User: The target is twitching motility protein PilT: MVIVALDTNALMVPVELEIRIFEELELLLPSPEFVIPEPVLQELSSLKHGKGVASRAARVGLDLAKMRCKIIKTENAAADESFLELSYTSQIDYVVTNDLSLRDRLLGTGIPVVGVRGQNTLHIMEP

The starting minibinder is: SLADHIRIRALLVALRQALAKGDEEATARAIADLRKAASEIIGGNQEKAIELEKIIEQMRTTGRKLRQSRDGTRERAQLRVLVREAFNAIMN

The predicted pose of the binder on its target:
């Protein structure tokens, strides 16, 4: 069973894409279990109070996180740093993110990164 | 300590990389380095030492399967699970 962590933006894409992202991950990886660090949950909770499309995406992302993901507590309160903490303490196997800065840092720790390409196509970037 | 966490994980990642390449010399060095570092943390705990050796053998087997595979996605994922299990056997 592989442990797959998702960043905030991966959970906030349109509902159909978010539903597809979990299904696509289940096709791409063997027996994935989905997790998010607690700071990601807090980011979603904060963003849901804004206005417009981002607030709606955050509310949907929060619901998906609660339905599909386990919440991992971390010492770091910053989301990007929490993913690195989970990597250094060997608590995760894969991270889903399109954030180039976070990706490069995670690859540097030996964690593969799953990104979204083109029309909802997932791609594994190996370190 | 955090330093121990980083060191053990780095050694396990190096072992995974050597196994994926089929580099026998690098594999032997990585296992020797891992055993030495792990023994400093595990001490005389025989249960942990036995568990670690079982996981290392599982990693060797999975590495052979990876090198024989066309796609390798399952085998790479399994090696990462084994890195996590070995880390936990040593550190927890």

Expert: All structures and binding changes here are computational predictions, not experimental observations.

User: Does changing binder Arg76 to Phe and Arg84 to Gln favour binding or disfavour it?

Expert: It strongly disfavours predicted binding, leaving no reliable pose. Both positions lie on helix 4. Arg76 only grazes the target, but Arg84 forms a salt bridge with target Asp93 and a hydrogen bond to the Met1 backbone. Shorter, uncharged Gln is therefore the likelier culprit.

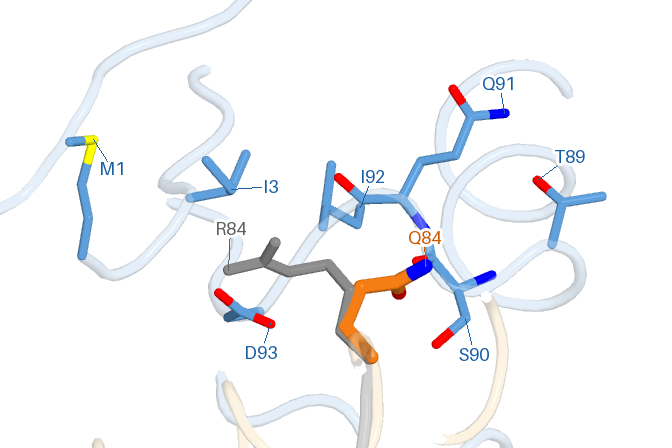
Arg84 to Gln, overlaid on the starting pose near target Met1 and Asp93, with the old side chain gray, the new orange and target residues blue. In every panel, a dashed line is a polar contact in that particular model; the text follows the consensus of the predictions, so the two can differ.

User: Rate Arg9 to Asn, Arg74 to Lys, Ala77 to Arg and Phe87 to Val: helps, hurts, or neutral?

Expert: Hurts badly in the prediction, and the pose shifts. On helix 1, Arg9 hydrogen-bonds to the backbones of target Ser87 and Thr109, while Asn keeps only the latter bond. On helix 4, Arg77 loses alanine's packing against target Pro30 and Tyr94, and Val87 gives up target Thr89. Any of these may contribute.

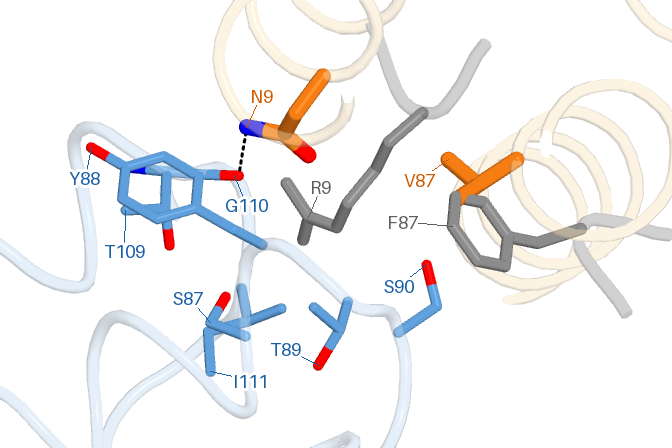
Arg9 to Asn and Phe87 to Val, near target Ser87, Thr89 and Thr109.

User: With Arg16 to Glu and Val83 to Met, would you call the result a stronger or weaker binder?

Expert: Stronger, as modelled, so this becomes the parent, the best design so far and the base for the next step. The replaced residues explain little: Glu16 loses a faint contact with target Gly110, and Met83, like Val, only brushes target Ser90. The gain may be indirect, since binder Val13 now rests against target Gly110 and binder Arg76 against target Glu126.

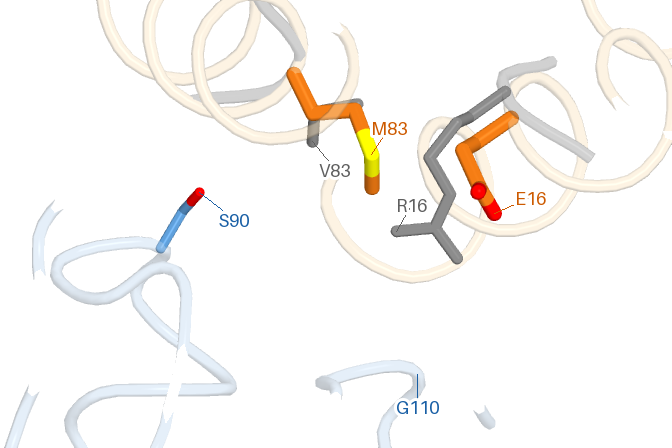
Val83 to Met and Arg16 to Glu, with target Ser90 and Gly110.

User: Does the variant with Val13 to Ala and Ala77 to Leu lose affinity for the target?

Expert: Yes, much predicted affinity is lost, and no dependable pose emerges. Trimming Val13 may remove its contact with target Gly110, while Leu may be too bulky where Ala77 meets target Pro30 and Tyr94.

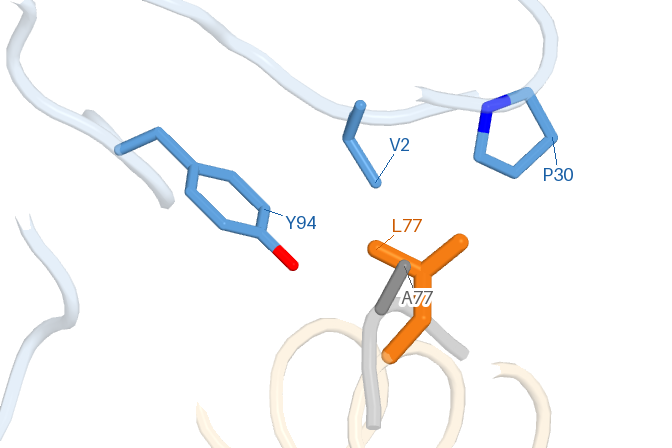
Ala77 to Leu, beside target Val2, Pro30 and Tyr94.

User: Do Asn88 to Gln and Met91 to Phe favour binding or disfavour it?

Expert: Neither, it seems: predicted binding is about the same, so the parent stays. These positions near the end of helix 4 make no lasting target contact before or after, which may explain the indifference. Elsewhere, binder Arg9 gains a hydrogen bond to target Ser90, while binder His5 loses contact with target Thr89.

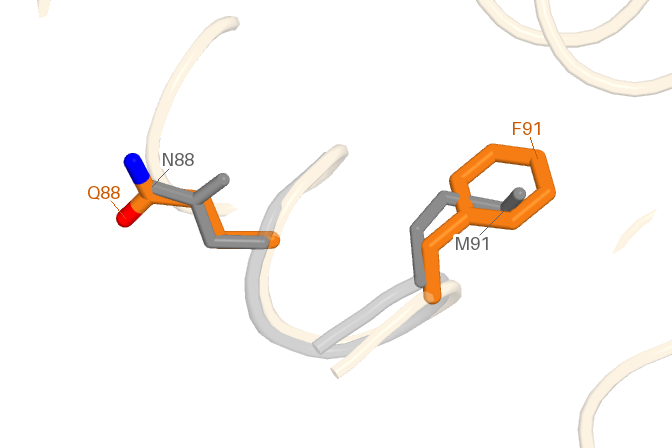
Asn88 to Gln and Met91 to Phe, with no target residue near enough to draw.

User: How would you rate Arg9 to Gln, Val13 to Leu, Arg76 to Trp and Ala77 to Ile?

Expert: They hurt predicted binding severely, and the binder's placement becomes uncertain. In the parent, Arg9 hydrogen-bonds to the backbone of target Thr109 and Gly110, which Gln may struggle to reach. The other replacements add bulk against target Gly110, Glu126, Pro30 and Tyr94, so crowding is also possible.

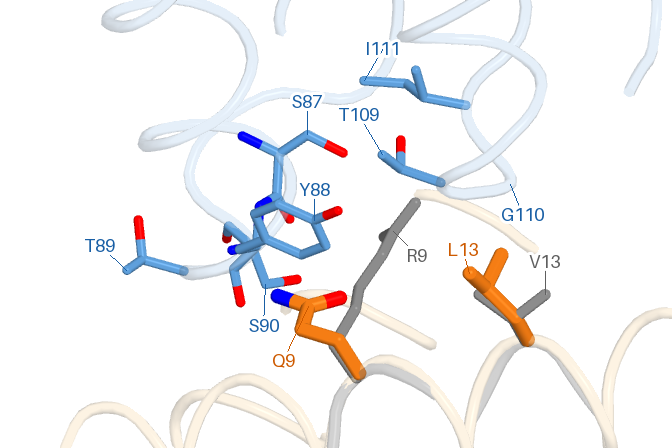
Arg9 to Gln and Val13 to Leu, overlaid on the parent's pose near target Tyr88, Thr109 and Gly110.

User: Would Arg9 to Ala and Phe87 to Pro make a stronger or weaker binder?

Expert: Far weaker, by prediction, with no trustworthy pose. Alanine cannot make the side-chain hydrogen bonds of Arg9. Proline removes the ring lying against target Thr89 and Ser90 and, lacking a backbone NH, may also distort helix 4.

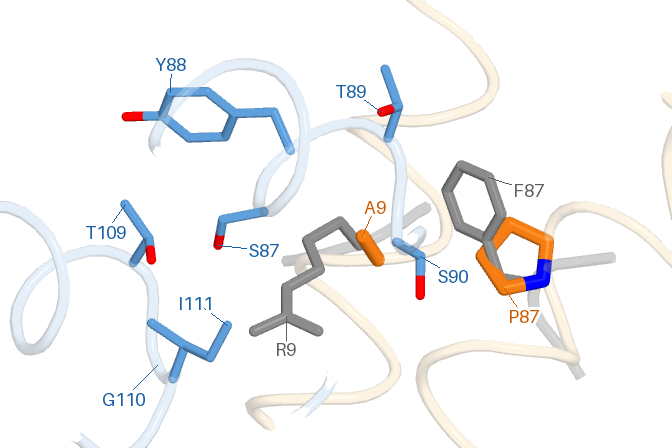
Arg9 to Ala and Phe87 to Pro, overlaid on the parent's pose near target Thr89, Ser90 and Thr109.

User: Is affinity lost with Thr73 to Ile, Arg80 to His, Met83 to Ile and Phe87 to Glu?

Expert: No, it gains predicted affinity, and all four helix 4 replacements enter the new parent. Ile73 settles against target Ile124, a hydrophobic match where Thr only skimmed the surface. His80 trades a salt bridge with target Glu126 for a hydrogen bond, keeps target Pro112 and packs against Tyr94 instead of Asp93. Glu87 swaps ring packing for a hydrogen bond to target Ser90, while Ile83 makes no steady contact.

Binder His5 also gains hydrogen bonds to target Ser90 and the Tyr88 backbone, though binder Val13 leaves target Gly110. No single replacement can take the credit.

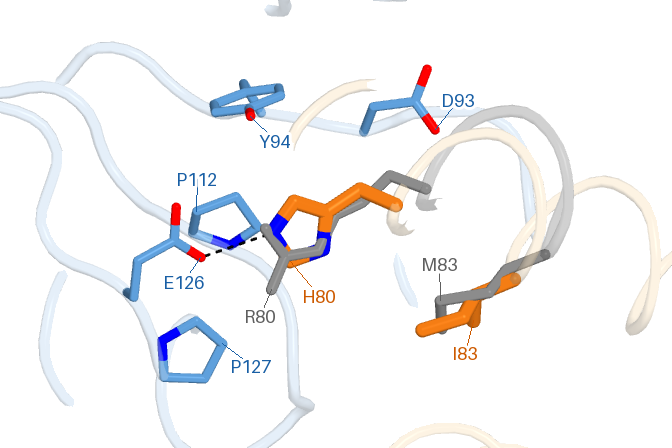
Arg80 to His and Met83 to Ile, with target Tyr94, Pro112 and Glu126.

User: Is binding favoured or disfavoured by Arg9 to His, Arg74 to Lys, His80 to Arg and Asn88 to Glu?

Expert: Heavily disfavoured, according to the model. His9 keeps the bonds to the backbones of target Ser87 and Thr109, but nearby binder Leu2 and His5 lose their hold on target Tyr88. Lys74 leaves target Pro30, Glu88 loses asparagine's bond to the target Ser90 backbone, and Arg80 exchanges target Tyr94 and Glu126 for other contacts. Earlier parents carried Arg80, so the other losses may matter more.

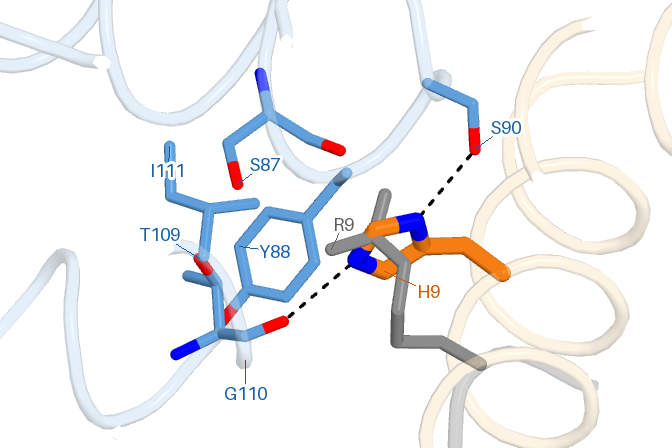
Arg9 to His, near target Ser87, Tyr88 and Thr109.

User: Rate Val81 to Thr with Arg84 to Lys: helps, hurts, or neutral?

Expert: Hurts greatly in the prediction, conservative as both look. Thr puts a hydroxyl in place of a methyl and loosens the hydrophobic contact with target Val2. Lys keeps the salt bridge to target Asp93 but loses the Met1 backbone bond and packing against Ile3 and Ile92. Charge alone apparently does not reproduce arginine's contacts, though this step cannot separate the two replacements.

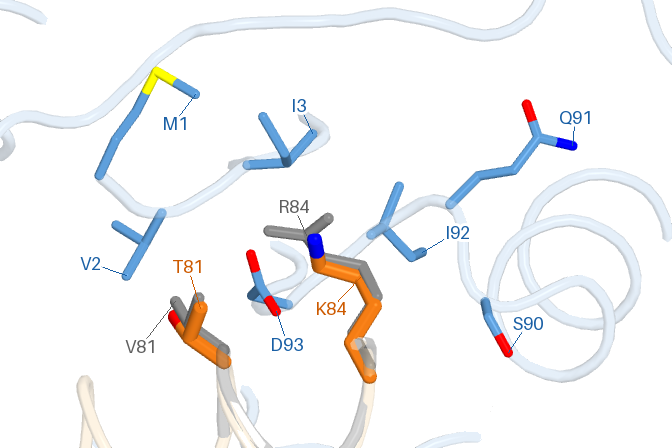
Arg84 to Lys and Val81 to Thr, near target Met1, Val2 and Asp93.

User: If Ala77 to Ile and His80 to Met were made, would the binder be stronger or weaker?

Expert: Much weaker, as computed, without a convincing pose. Both parent residues touch target Tyr94. Branched Ile may crowd that spot, and Met cannot donate the hydrogen bond that His80 makes to target Glu126.

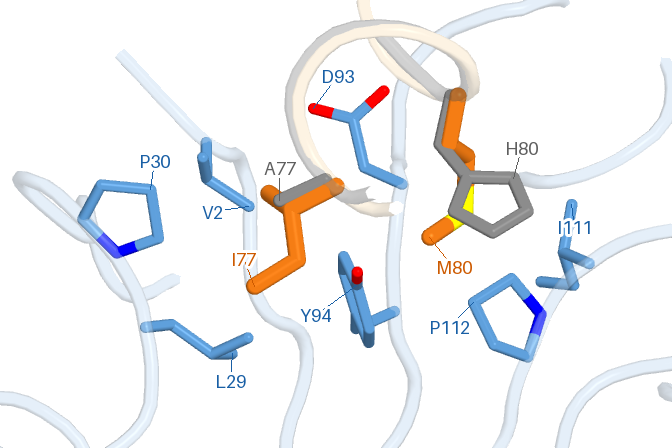
His80 to Met and Ala77 to Ile, overlaid on the parent's pose near target Pro30, Tyr94 and Pro112.

User: Does the variant with Arg74 to Asn and Arg84 to Tyr lose affinity?

Expert: Yes, predicted affinity falls sharply, and the pose is unresolved. Tyr cannot form the salt bridge with target Asp93, and its rigid ring may fit poorly along target Ser90 to Ile92. Asn74 may also fall short of target Pro30, which arginine touches.

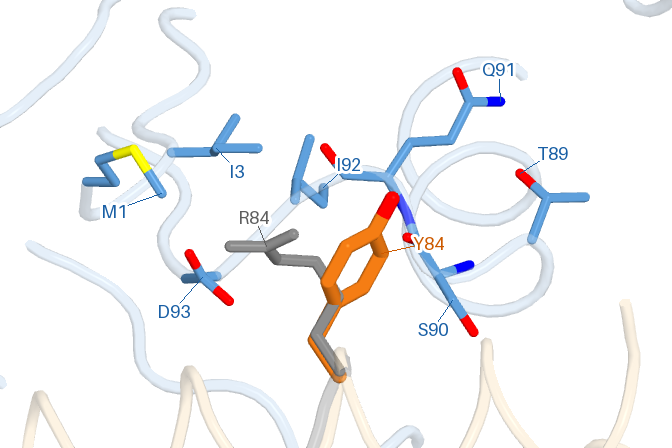
Arg84 to Tyr, overlaid on the parent's pose near target Met1, Ser90 and Asp93.

User: Do Arg9 to Lys and Ile73 to Val favour binding or disfavour it?

Expert: They markedly disfavour modelled binding. Val73 still meets target Ile124, but Lys9 loses the hydrogen bonds to target Ser87 and Thr109, and binder His5 loses its bond to target Ser90. That points toward position 9, where arginine's broad guanidinium group can probably bridge backbone carbonyls better than lysine's single amine.

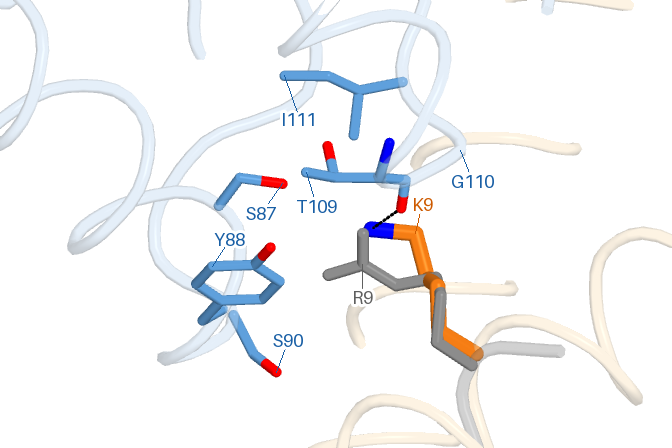
Arg9 to Lys, near target Ser87, Thr109 and Gly110.

User: Rate Leu2 to Tyr with Ala77 to Arg.

Expert: The pair hurts predicted binding badly and yields no credible pose. Leu2, at the start of helix 1, lies against target Tyr88, where a ring might fit less well. Arg77 again puts a long, charged chain where a methyl group nestles against target Pro30 and Tyr94.

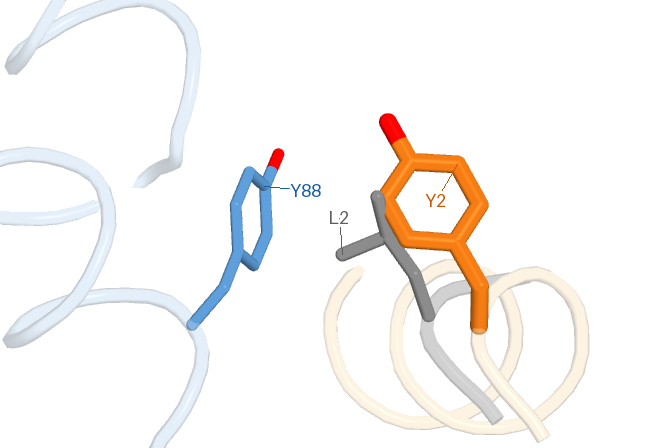
Leu2 to Tyr, overlaid on the parent's pose beside target Tyr88.

User: Stronger or weaker with His5 to Gln, Ile73 to Val, Ala77 to Tyr and Val81 to Asp?

Expert: Far weaker is the prediction, with no clear placement. Asp81 would bring a charge against hydrophobic target Val2, Tyr77 could crowd target Pro30, and Gln5 may not reproduce histidine's contacts with target Tyr88 to Ser90. The blame cannot be apportioned.

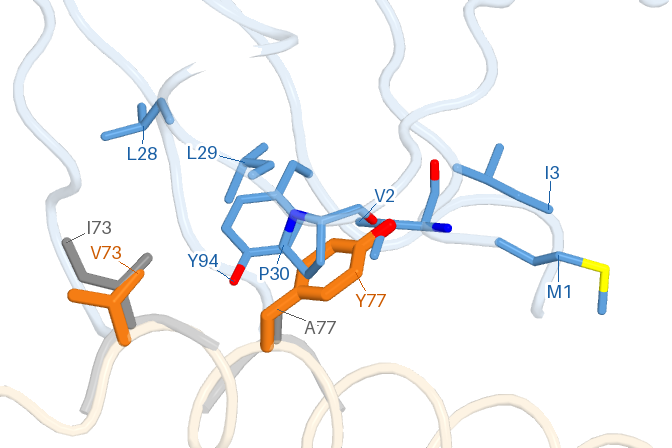
Ala77 to Tyr and Ile73 to Val, overlaid on the parent's pose near target Leu28, Pro30 and Tyr94.

User: Do Leu2 to Pro, Arg76 to His, Val81 to Thr and Arg84 to Lys cost affinity?

Expert: Yes, a large loss is predicted, and no reliable pose remains. Thr81 with Lys84 was already damaging as a pair. Pro2 and His76 may additionally weaken packing against target Tyr88 and Glu126, respectively.

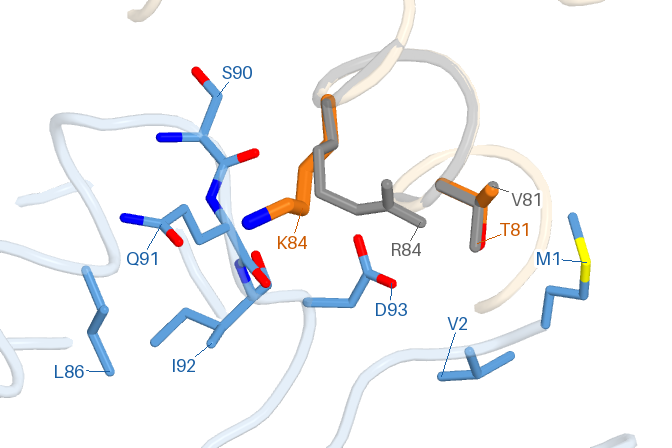
Arg84 to Lys and Val81 to Thr, overlaid on the parent's pose near target Val2, Gln91 and Asp93.

User: Do Leu2 to Ile, His80 to Val, Val81 to Thr and Arg84 to Tyr favour binding or disfavour it?

Expert: They strongly disfavour it in the model, which cannot place the binder with confidence. Val80 cannot keep the hydrogen bond to target Glu126, nor Tyr84 the salt bridge to target Asp93. Ile2 and Thr81 may also disturb packing against target Tyr88 and Val2.

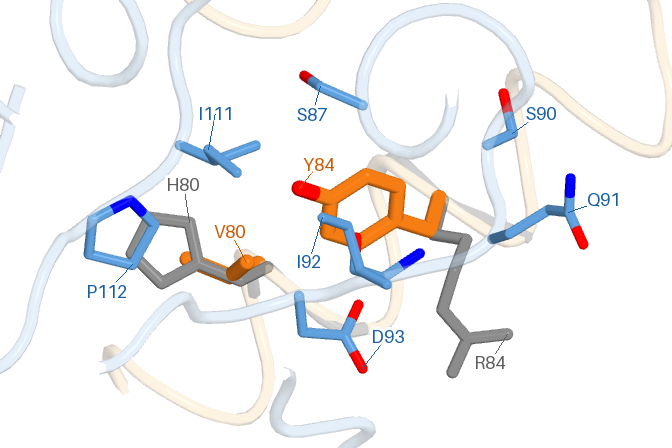
Arg84 to Tyr and His80 to Val, overlaid on the parent's pose near target Asp93 and Pro112.

User: Which design is best overall, and what does this target want from a binder?

Expert: The best is the current parent: SLADHIRIRALLVALEQALAKGDEEATARAIADLRKAASEIIGGNQEKAIELEKIIEQMRTTGRKLRQSRDGIRERAQLHVLIREAENAIMN

It carries Arg16 to Glu, Thr73 to Ile, Arg80 to His, Val83 to Ile (by way of Met) and Phe87 to Glu. It is predicted to bind far better than the start, with a confidently modelled interface.

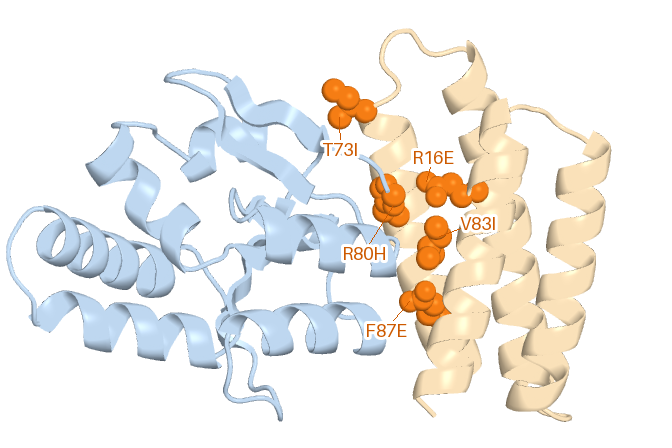
The final complex, with the target pale blue, the binder pale orange and side chains that differ from the start as orange spheres.

The predictions favour an interface built on helices 1 and 4, apparently anchored by two binder arginines. Arg9 bridges the backbones of target Ser87 and Thr109, and Arg84 joins target Asp93 and the Met1 backbone. Every variant replacing either fares far worse, even with Lys, although each carries other replacements too.

On helix 1, they favour aliphatic Leu2 and Ile6 and hydrogen-bonding His5 around target Tyr88. On helix 4, they favour hydrophobic Ile73 and Val81 against target Ile124 and Val2, and small Ala77 against target Pro30 and Tyr94. Polar side chains complete that face, with His80 bonding to target Glu126, and binder Glu87 and Asn88 to target Ser90.

They argue against bulk at binder position 77, polarity at 81 and proline at helical contact positions, all inferred from combined replacements. Binder Glu16 sits near the like charge of target Glu126, so its presence in the best design is no proof that it helps.